# Substitutions in a minibinder against ribonuclease VapC

## The target surface and the starting design

The binder covered a largely helical surface of ribonuclease VapC, where a hydrophobic patch lay between polar and charged side chains. The starting design was an 89-residue minibinder. All structures and outcomes here were computed rather than measured, and may be mistaken.

Target sequence: MKALLDVNVLIALLDLNHVHHAKAMKWFQNNLNLGWATCPITENGCIRILSQPKYSNQLSISDAVQRLRTLVASPFYEFVPDGVSLHDSAAVNVSLLSGHRQLTDVYLLALAVNHNMRLATFDGGIPLAPVVGASQSNLVVI

Starting binder sequence: NEEEDEEEKRKLLKLYQKLMKKIKKNMKENPDAKDDLSDISKDLLQKYIEIQDNPSQLKKFRKFIKKLLKELAKSPEALIKFIKKVQNQ

In silico complex, binder last:
């Protein structure tokens, strides 16, 4: 099953000095042939965080984009446009959300479900219940 | 200097994107070569990620990618033979 990469997994792959770089690369290499994906939210989030002055291994915006371009050039890569919405009760049950901080994670999981993908993340705490049709098969914790 | 390094990065990325696009096309058109081309693309991506902070290695990698494009222009088999030769040295 193809993997939609969470923002933090992308950051870890593109920053060679990231504490989880080796872990992310090992997982990535072992799962390359299954394919991977990004979406506008994960790409934009990755570039924004890597380019912030307070990021310990800060990259220029140009360098962050160039590193992303190397990743997305692969034959196994797929771009996923935004195709779900938090207002759509067929995708997300908002009554099961516990707060504003989980909105992006729930959105990304819903997007992964919509594309028959798994969300790849470091975060074991992403809730399945708010996402209609989500199961453990739609989530991989690295 | 930084201007030469940035130009080198842009040149490498352009060639790399071209090679990956051609590899993807050949994987679809040449089923017998698909697995070997897949392995080559995986190894190249890993190498590129690992050397992104090293201008000297980026320059060497650009020359290598240019050579791979020339071999692939001959055939997928020529590229595969060349990679196996390099891996066995």
């Amino acid at each position: 099953m193809k993997a939609l990469l969470d923002v933090n997994v992308l950051i870890a792959l593109l920053d060679l000095n990231h504490v989880h770089h080796a872990k992310a690369m090992k997982w990535f290499q072992n799962n390359l042939n299954l394919g991977w994906a990004t979406c506008p939210i994960t790409e934009n989030g990755c570039i924004r965080i890597l380019s912030q002055p307070k990021y310990s291994n800060q990259l220029s915006i140009s360098d962050a984009v160039q590193r992303l371009r190397t990743l997305v050039a692969s034959p196994f890569y797929e771009f996923v446009p935004d195709g779900v919405s938090l207002h759509d009760s067929a995708a997300v049950n908002v009554s099961l959300l516990s707060g504003h901080r989980q909105l992006t994670d729930v959105y990304l999981l819903a997007l992964a479900v919509n594309h028959n993908m798994r969300l790849a993340t470091f975060d074991g705490g992403i809730p399945l219940a708010p996402v209609v049709g989500a199961s453990q098969s739609n989530l991989v914790v690295i | 200097n930084e201007e030469e390094d940035e130009e080198e990065k842009r040149k490498l990325l352009k060639l790399y994107q071209k090679l990956m696009k051609k590899i993807k096309k050949n994987m679809k058109e040449n089923p017998d070569a698909k697995d070997d081309l897949s392995d080559i693309s995986k190894d190249l991506l890993q190498k590129y990620i690992e050397i992104q902070d090293n201008p000297s290695q980026l320059k060497k990698f650009r020359k290598f990618i240019k050579k791979l494009l020339k071999e692939l222009a001959k055939s997928p088999e020529a590229l595969i033979k060349f990679i196996k030769k390099v891996q066995n040295q």

The binder's second helix crossed the patch, setting Leu45 against the target's Phe28, Trp36 and Leu71. Just beyond this helix, binder Asp53 formed a salt bridge with target Arg67. The binder's first helix ran from the target's Asp63, past Thr70 and Ala73, to the loop holding Pro75 and Phe76.

## Asp53Gln

Under Asp53Gln, predicted binding was far worse than for the starting design. The glutamine still lay against target Leu16 but, being neutral, could not keep the salt bridge to target Arg67. That charge pair was probably an important anchor, and Asp53 was retained.

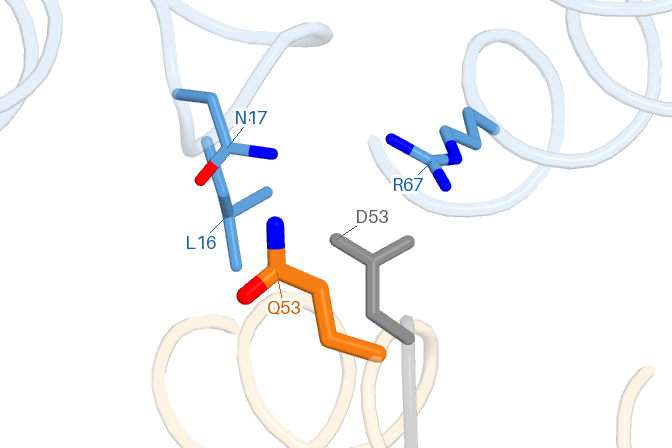
Asp53Gln, with the old side chain in gray, the new one in orange, and target Leu16, Asn17 and Arg67 in blue. Dashes in these pictures mark polar contacts in a single prediction; the description keeps to bonds found in a majority of the models.

## Gln46Lys

Benchmarked against the best design so far, the Gln46Lys mutant ranked about equally for predicted binding and was not kept. Lysine preserved the second helix's contacts with target Met25 and Gln29 but lost the hydrogen bond to Gln29, suggesting that this bond contributed little.

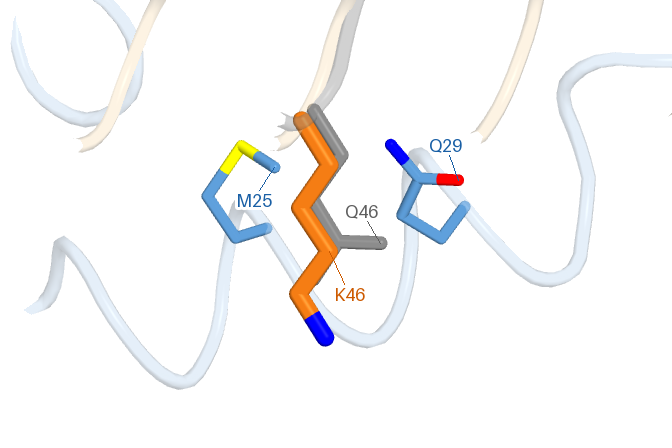
Gln46Lys beside target Met25 and Gln29.

## Lys9Tyr and Met20Gln

Carrying Lys9Tyr and Met20Gln in its first helix, the binder was expected to bind far more weakly, and both were dropped. Tyr9 lost the salt bridge to target Asp63 and only grazed target Gln66. Gln20 still met target Pro75 but no longer Ala73, whose methyl group is a natural partner for methionine. Either loss could have been responsible.

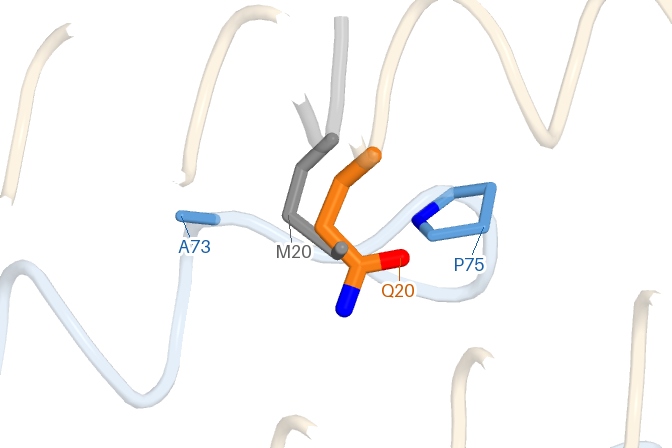
Met20Gln beside target Ala73 and Pro75.

## Lys42Trp

Adding Lys42Trp was predicted to make binding much weaker, so the lysine stayed. It had rested against target Leu32, whereas the mutant could not be placed reliably on the target. A rigid indole may have been too bulky for a space that suited a flexible chain.

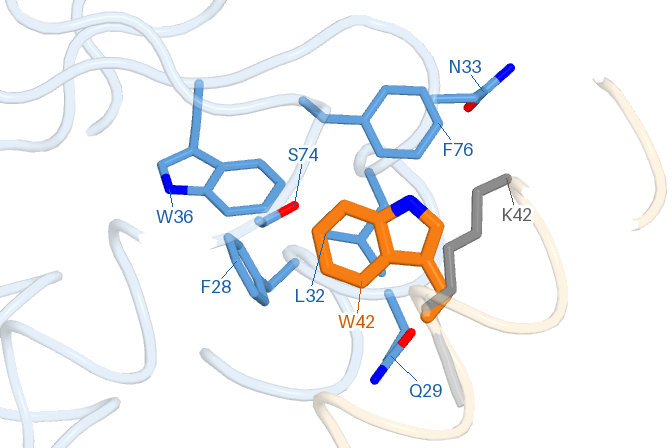
Lys42Trp overlaid on the earlier design's pose, near target Leu32, Asn33 and Phe76.

## Lys9Pro and Glu50Met

The mutant with Lys9Pro and Glu50Met showed roughly unchanged predicted affinity and was not adopted. Pro9 kept a backbone hydrogen bond to target Gln66 but gave up the salt bridge to target Asp63. Binder Glu6 also ceased to lie near Asp63, perhaps compensating by easing repulsion. Met50, like the glutamate, only brushed target Leu16.

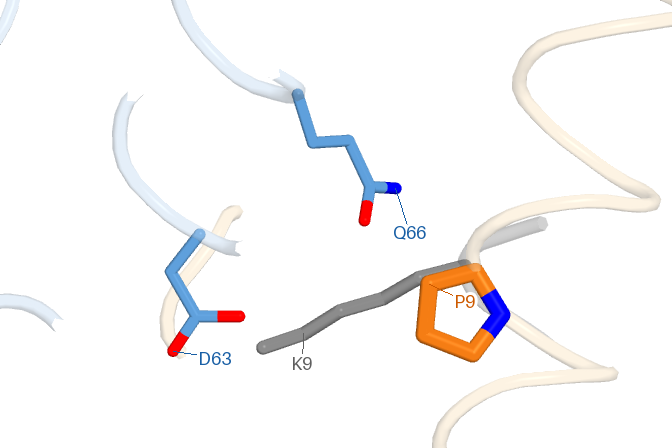
Lys9Pro beside target Asp63 and Gln66.

## Leu13Asn and Lys24Met

Under Leu13Asn and Lys24Met, modelled binding was far worse, and neither was kept. Binder Leu13 had leaned on target Arg69 and Thr70, and binder Lys24 on target Pro75. No dependable pose emerged for the mutant. A short polar amide might replace leucine's packing poorly, but the two effects could not be separated.

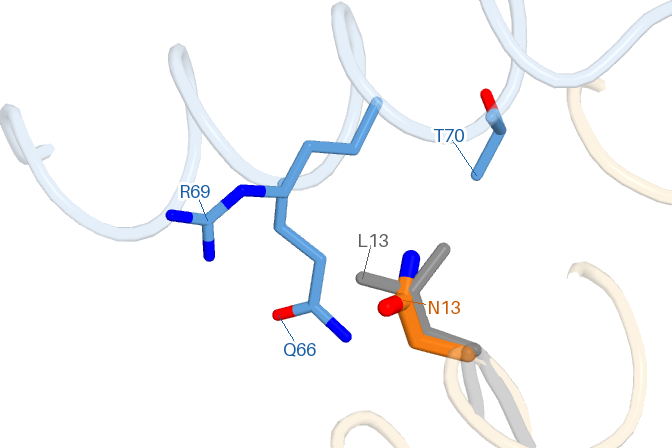
Leu13Asn overlaid on the earlier design's pose, near target Gln66, Arg69 and Thr70.

## Lys42Glu and Asp53Lys

Compared with the best design so far, the mutant with Lys42Glu and Asp53Lys ranked far lower for predicted binding and was discarded. Glu42 still touched target Leu32, and Lys53 target Leu16, but the salt bridge to target Arg67 was gone. This fitted a need for negative charge at binder position 53, although the other charge reversal may also have hurt.

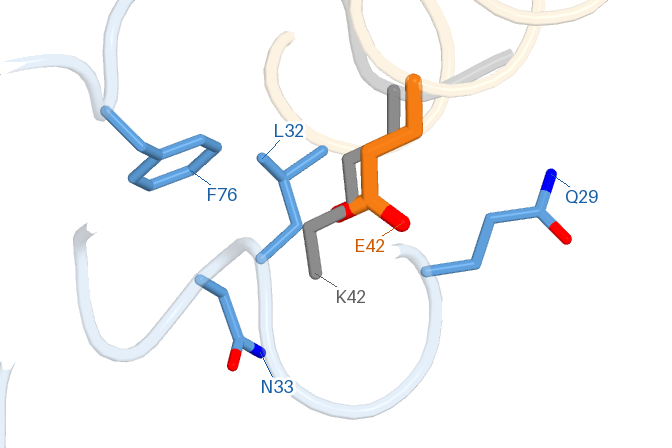
Lys42Glu among target Gln29, Leu32, Asn33 and Phe76.

## Asp53Phe

Carrying Asp53Phe, the design was predicted to be a far weaker binder, so aspartate remained. The mutant had no convincing placement to inspect. An aromatic ring cannot form a salt bridge with target Arg67, and extra hydrophobic surface near target Leu16 was apparently no substitute.

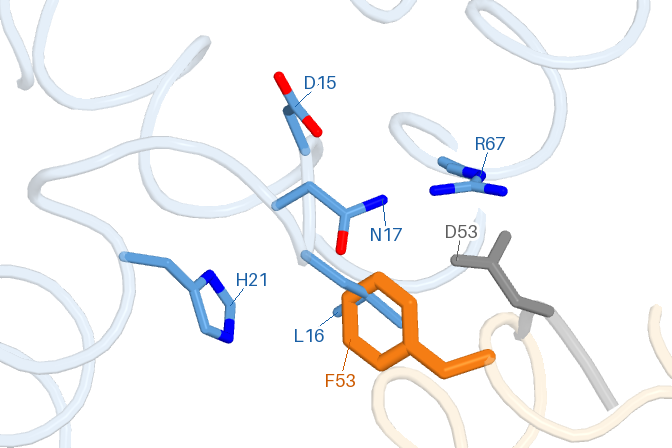
Asp53Phe overlaid on the earlier design's pose, near target Leu16, His21 and Arg67.

## Leu45Trp and Gln52Ile

Adding Leu45Trp and Gln52Ile was expected to make little difference to binding, and the pair was left out. In the hydrophobic patch, Trp45 kept the target's Phe28 and Leu71, exchanged Trp36 for Met25 and Thr70, and hydrogen bonded to that threonine. Ile52 stayed against target Arg67 but lost glutamine's hydrogen bond to Thr70. Gains and losses may have cancelled.

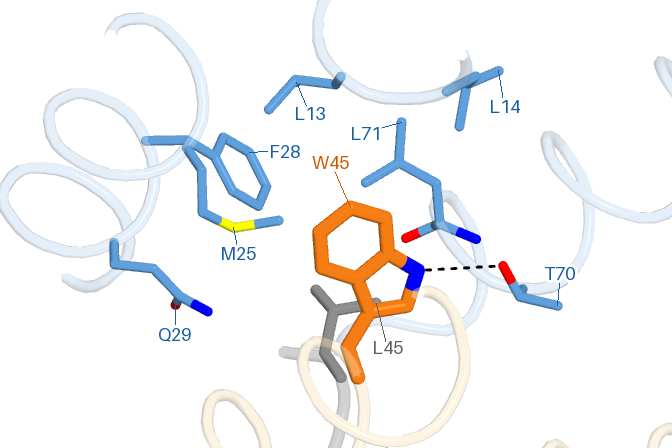
Leu45Trp among target Met25, Phe28, Thr70 and Leu71.

## Lys9Arg and Lys34Phe

The mutant with Lys9Arg and Lys34Phe gained predicted affinity and became the best design so far, so both substitutions were carried forward. Arg9 kept the backbone hydrogen bond to target Gln66, but in this model lacked the salt bridge to target Asp63 and approached the like-charged target Arg67. Phe34, in the second helix, skimmed target Phe76, where lysine had made no steady contact. These contacts did not explain the gain, and neither substitution could be credited alone.

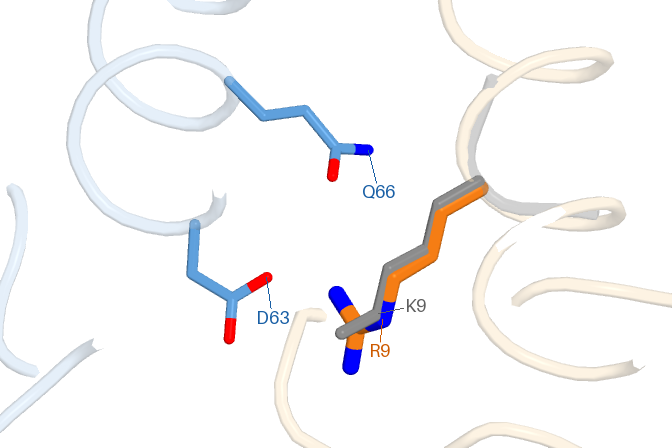
Lys9Arg beside target Asp63 and Gln66.

## Ser41His

Under Ser41His, computed binding was far worse than for the new best design, and serine was retained. It had sat against target Pro75, whereas histidine reached the target's Leu32 and Phe76 and hydrogen bonded to Asn33. The binder shifted, and its first helix lost packing contacts with target Arg69, Thr70 and Ala73 while forming others. The larger ring probably pushed the binder out of register.

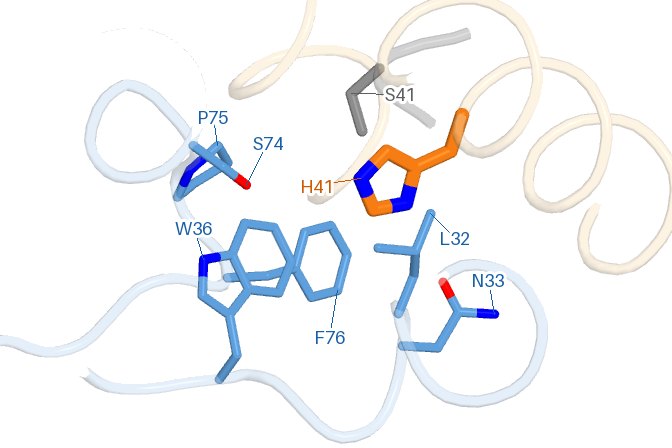
Ser41His among target Leu32, Asn33, Pro75 and Phe76.

## Ser38Asn and Tyr48Leu

Set against the best design so far, the mutant with Ser38Asn and Tyr48Leu ranked far lower for predicted binding and was dropped. Ser38 had touched target Phe76 and hydrogen bonded to target Asn33, but asparagine made only a glancing contact with Asn33. Leu48 still met target Thr70. The pose shifted much as with Ser41His, possibly again because a serine had been enlarged, though the loss of tyrosine could also have mattered.

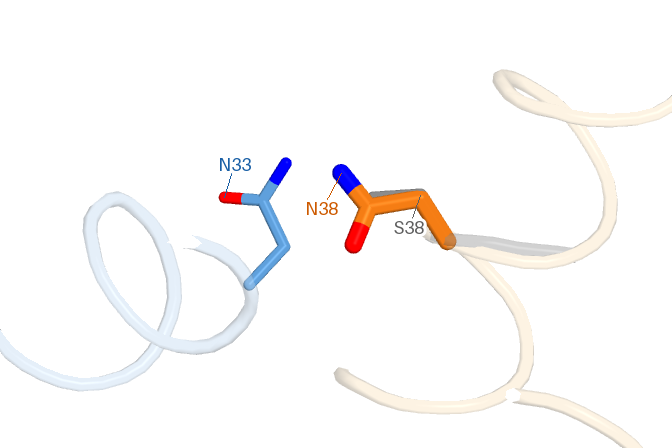
Ser38Asn near target Asn33, with the old binder overlaid on the new pose.

## Arg9Trp and Ile23Thr

Carrying Arg9Trp and Ile23Thr, the binder was expected to bind far more weakly, and neither was kept. Arg9 had made a backbone hydrogen bond to target Gln66, while Ile23 had scarcely reached target Pro75. Without a trustworthy pose the cause remained unclear, although the earlier mutant with an aromatic residue at position 9 had also fared poorly.

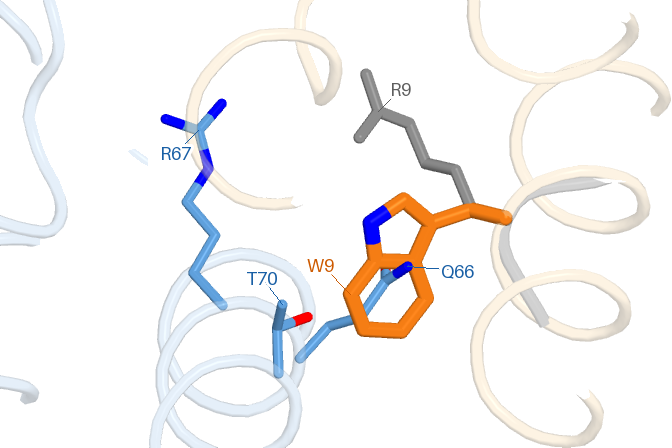
Arg9Trp overlaid on the earlier design's pose, near target Gln66, Arg67 and Thr70.

## Gln46Leu

Adding Gln46Leu was predicted to make binding tighter, and this mutant became the best design so far. Glutamine had lain against target Met25 and Gln29, whereas leucine settled against target Gln29 and Leu32. Nearby, binder Leu45 regained contact with target Trp36. Binder Lys42 traded its hydrogen bonds with target Gln29 for one with Asn33 and a contact with Phe76, while binder Ser38 lost its bond to Asn33.

Since lysine at position 46 had changed little, the benefit probably came from placing a branched, nonpolar side chain at the edge of the hydrophobic patch, together with the adjustments around it.

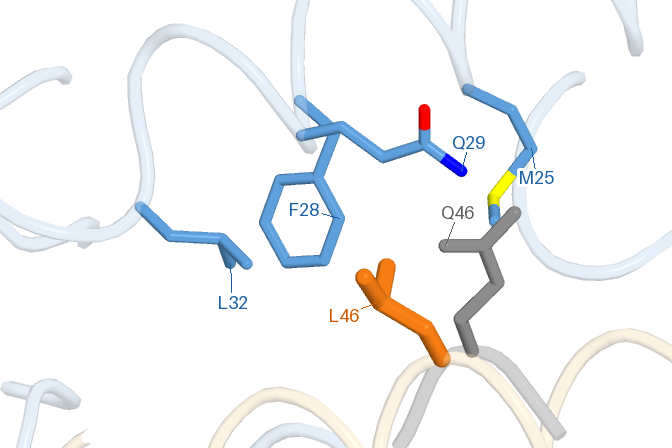
Gln46Leu among target Met25, Phe28, Gln29 and Leu32.

## Leu13Ile and Tyr48Glu

The mutant with Leu13Ile and Tyr48Glu suffered a large loss of predicted affinity and was discarded. Ile13 kept leucine's contacts with target Gln66 and Arg69, and Glu48 still touched target Thr70, but binder Ile49 lost its hold on target Phe28 and Leu71. A charge beside the hydrophobic patch may have been costly, though isoleucine's different shape could have contributed.

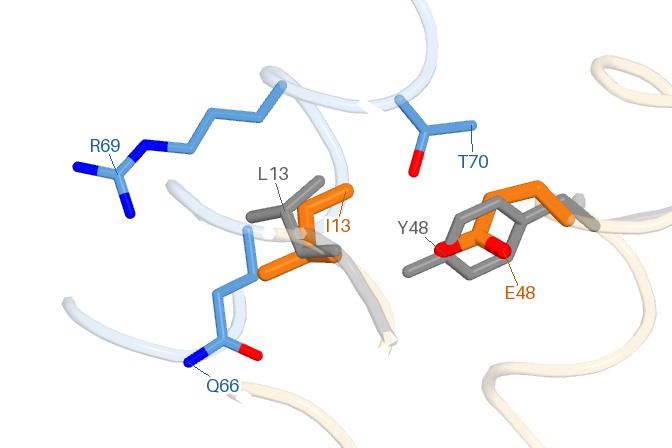
Leu13Ile and Tyr48Glu beside target Gln66, Arg69 and Thr70.

## Gln52Met

Under Gln52Met, predicted binding was essentially unaffected, so glutamine stayed. Methionine kept the contact with target Arg67 and added one with target Thr70, while binder Ile49 drew away from target Phe28 and Leu71. Packing seemed to have been redistributed with no net benefit.

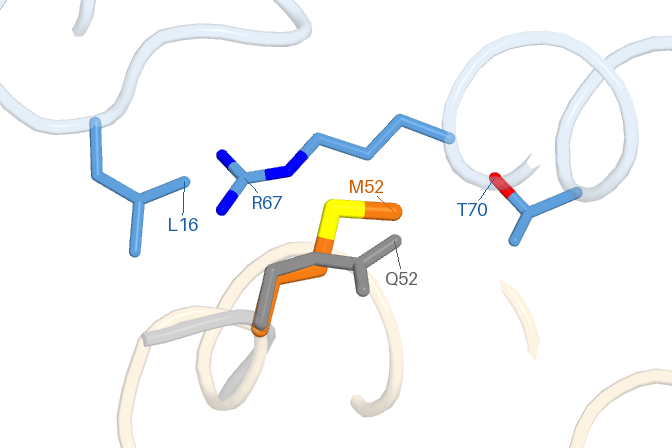
Gln52Met beside target Leu16, Arg67 and Thr70.

## Arg10Leu and Glu50Trp

Benchmarked against the best design so far, the mutant with Arg10Leu and Glu50Trp ranked far lower for predicted binding and was not kept. Arg10 had made only slight contact with target Gln66, but Glu50 by now hydrogen bonded to target His21 and rested on target Met25. The mutant's placement was uncertain. Because methionine had been tolerated at position 50 in an earlier pair, tryptophan's bulk was a plausible cause, but Arg10Leu could not be excluded.

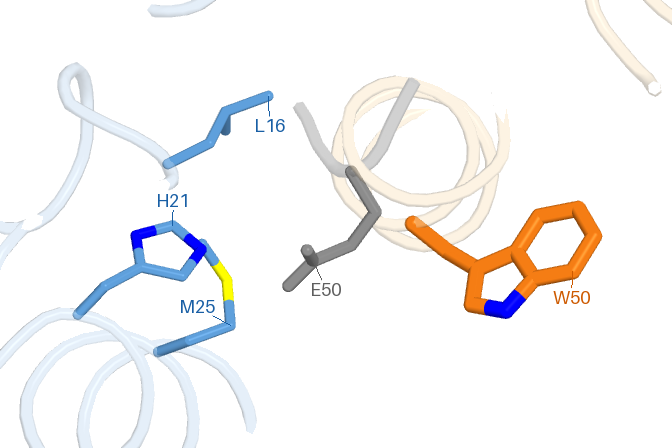
Glu50Trp near target Leu16, His21 and Met25.

## The final design

The best design overall carried Lys9Arg, Lys34Phe and Gln46Leu and was predicted to bind better than the starting design. Its interface was modelled with confidence, and in this model binder Arg9 did form a salt bridge with target Asp63.

Final binder sequence: NEEEDEEERRKLLKLYQKLMKKIKKNMKENPDAFDDLSDISKDLLLKYIEIQDNPSQLKKFRKFIKKLLKELAKSPEALIKFIKKVQNQ

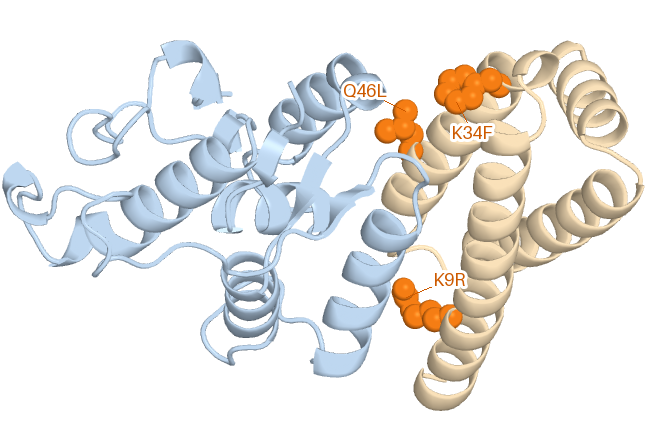
The final complex, with the target in pale blue, the binder in pale orange, and the side chains of Lys9Arg, Lys34Phe and Gln46Leu as orange spheres.

## What VapC wanted from a binder

The predictions favored a nonpolar face on the binder's second helix: Leu45 and Ile49 over target Phe28 and Leu71, and Leu46 beside target Leu32. They also favored aspartate at binder position 53, paired with target Arg67, since every mutant that replaced it did far worse. Near the target's Pro75 and Phe76, they preferred a small serine at binder position 41, possibly also at 38, and a flexible lysine at 42.

Binder Leu13, Tyr16, Met20 and Tyr48 covered the target helix from Gln66 to Ala73 and appeared worth preserving, although Tyr16 was never varied and the others changed only in pairs. Arg9 and Phe34 were likewise favored only as a pair. Binder position 52 was more permissive, accepting polar or nonpolar side chains.

The predictions argued against removing the negative charge at binder position 53 and against bulky rings at 41 or 42. Less certainly, they disfavored aromatic residues at 9 or 50, polar amides at 13 or 20, and replacing the tyrosine at 48.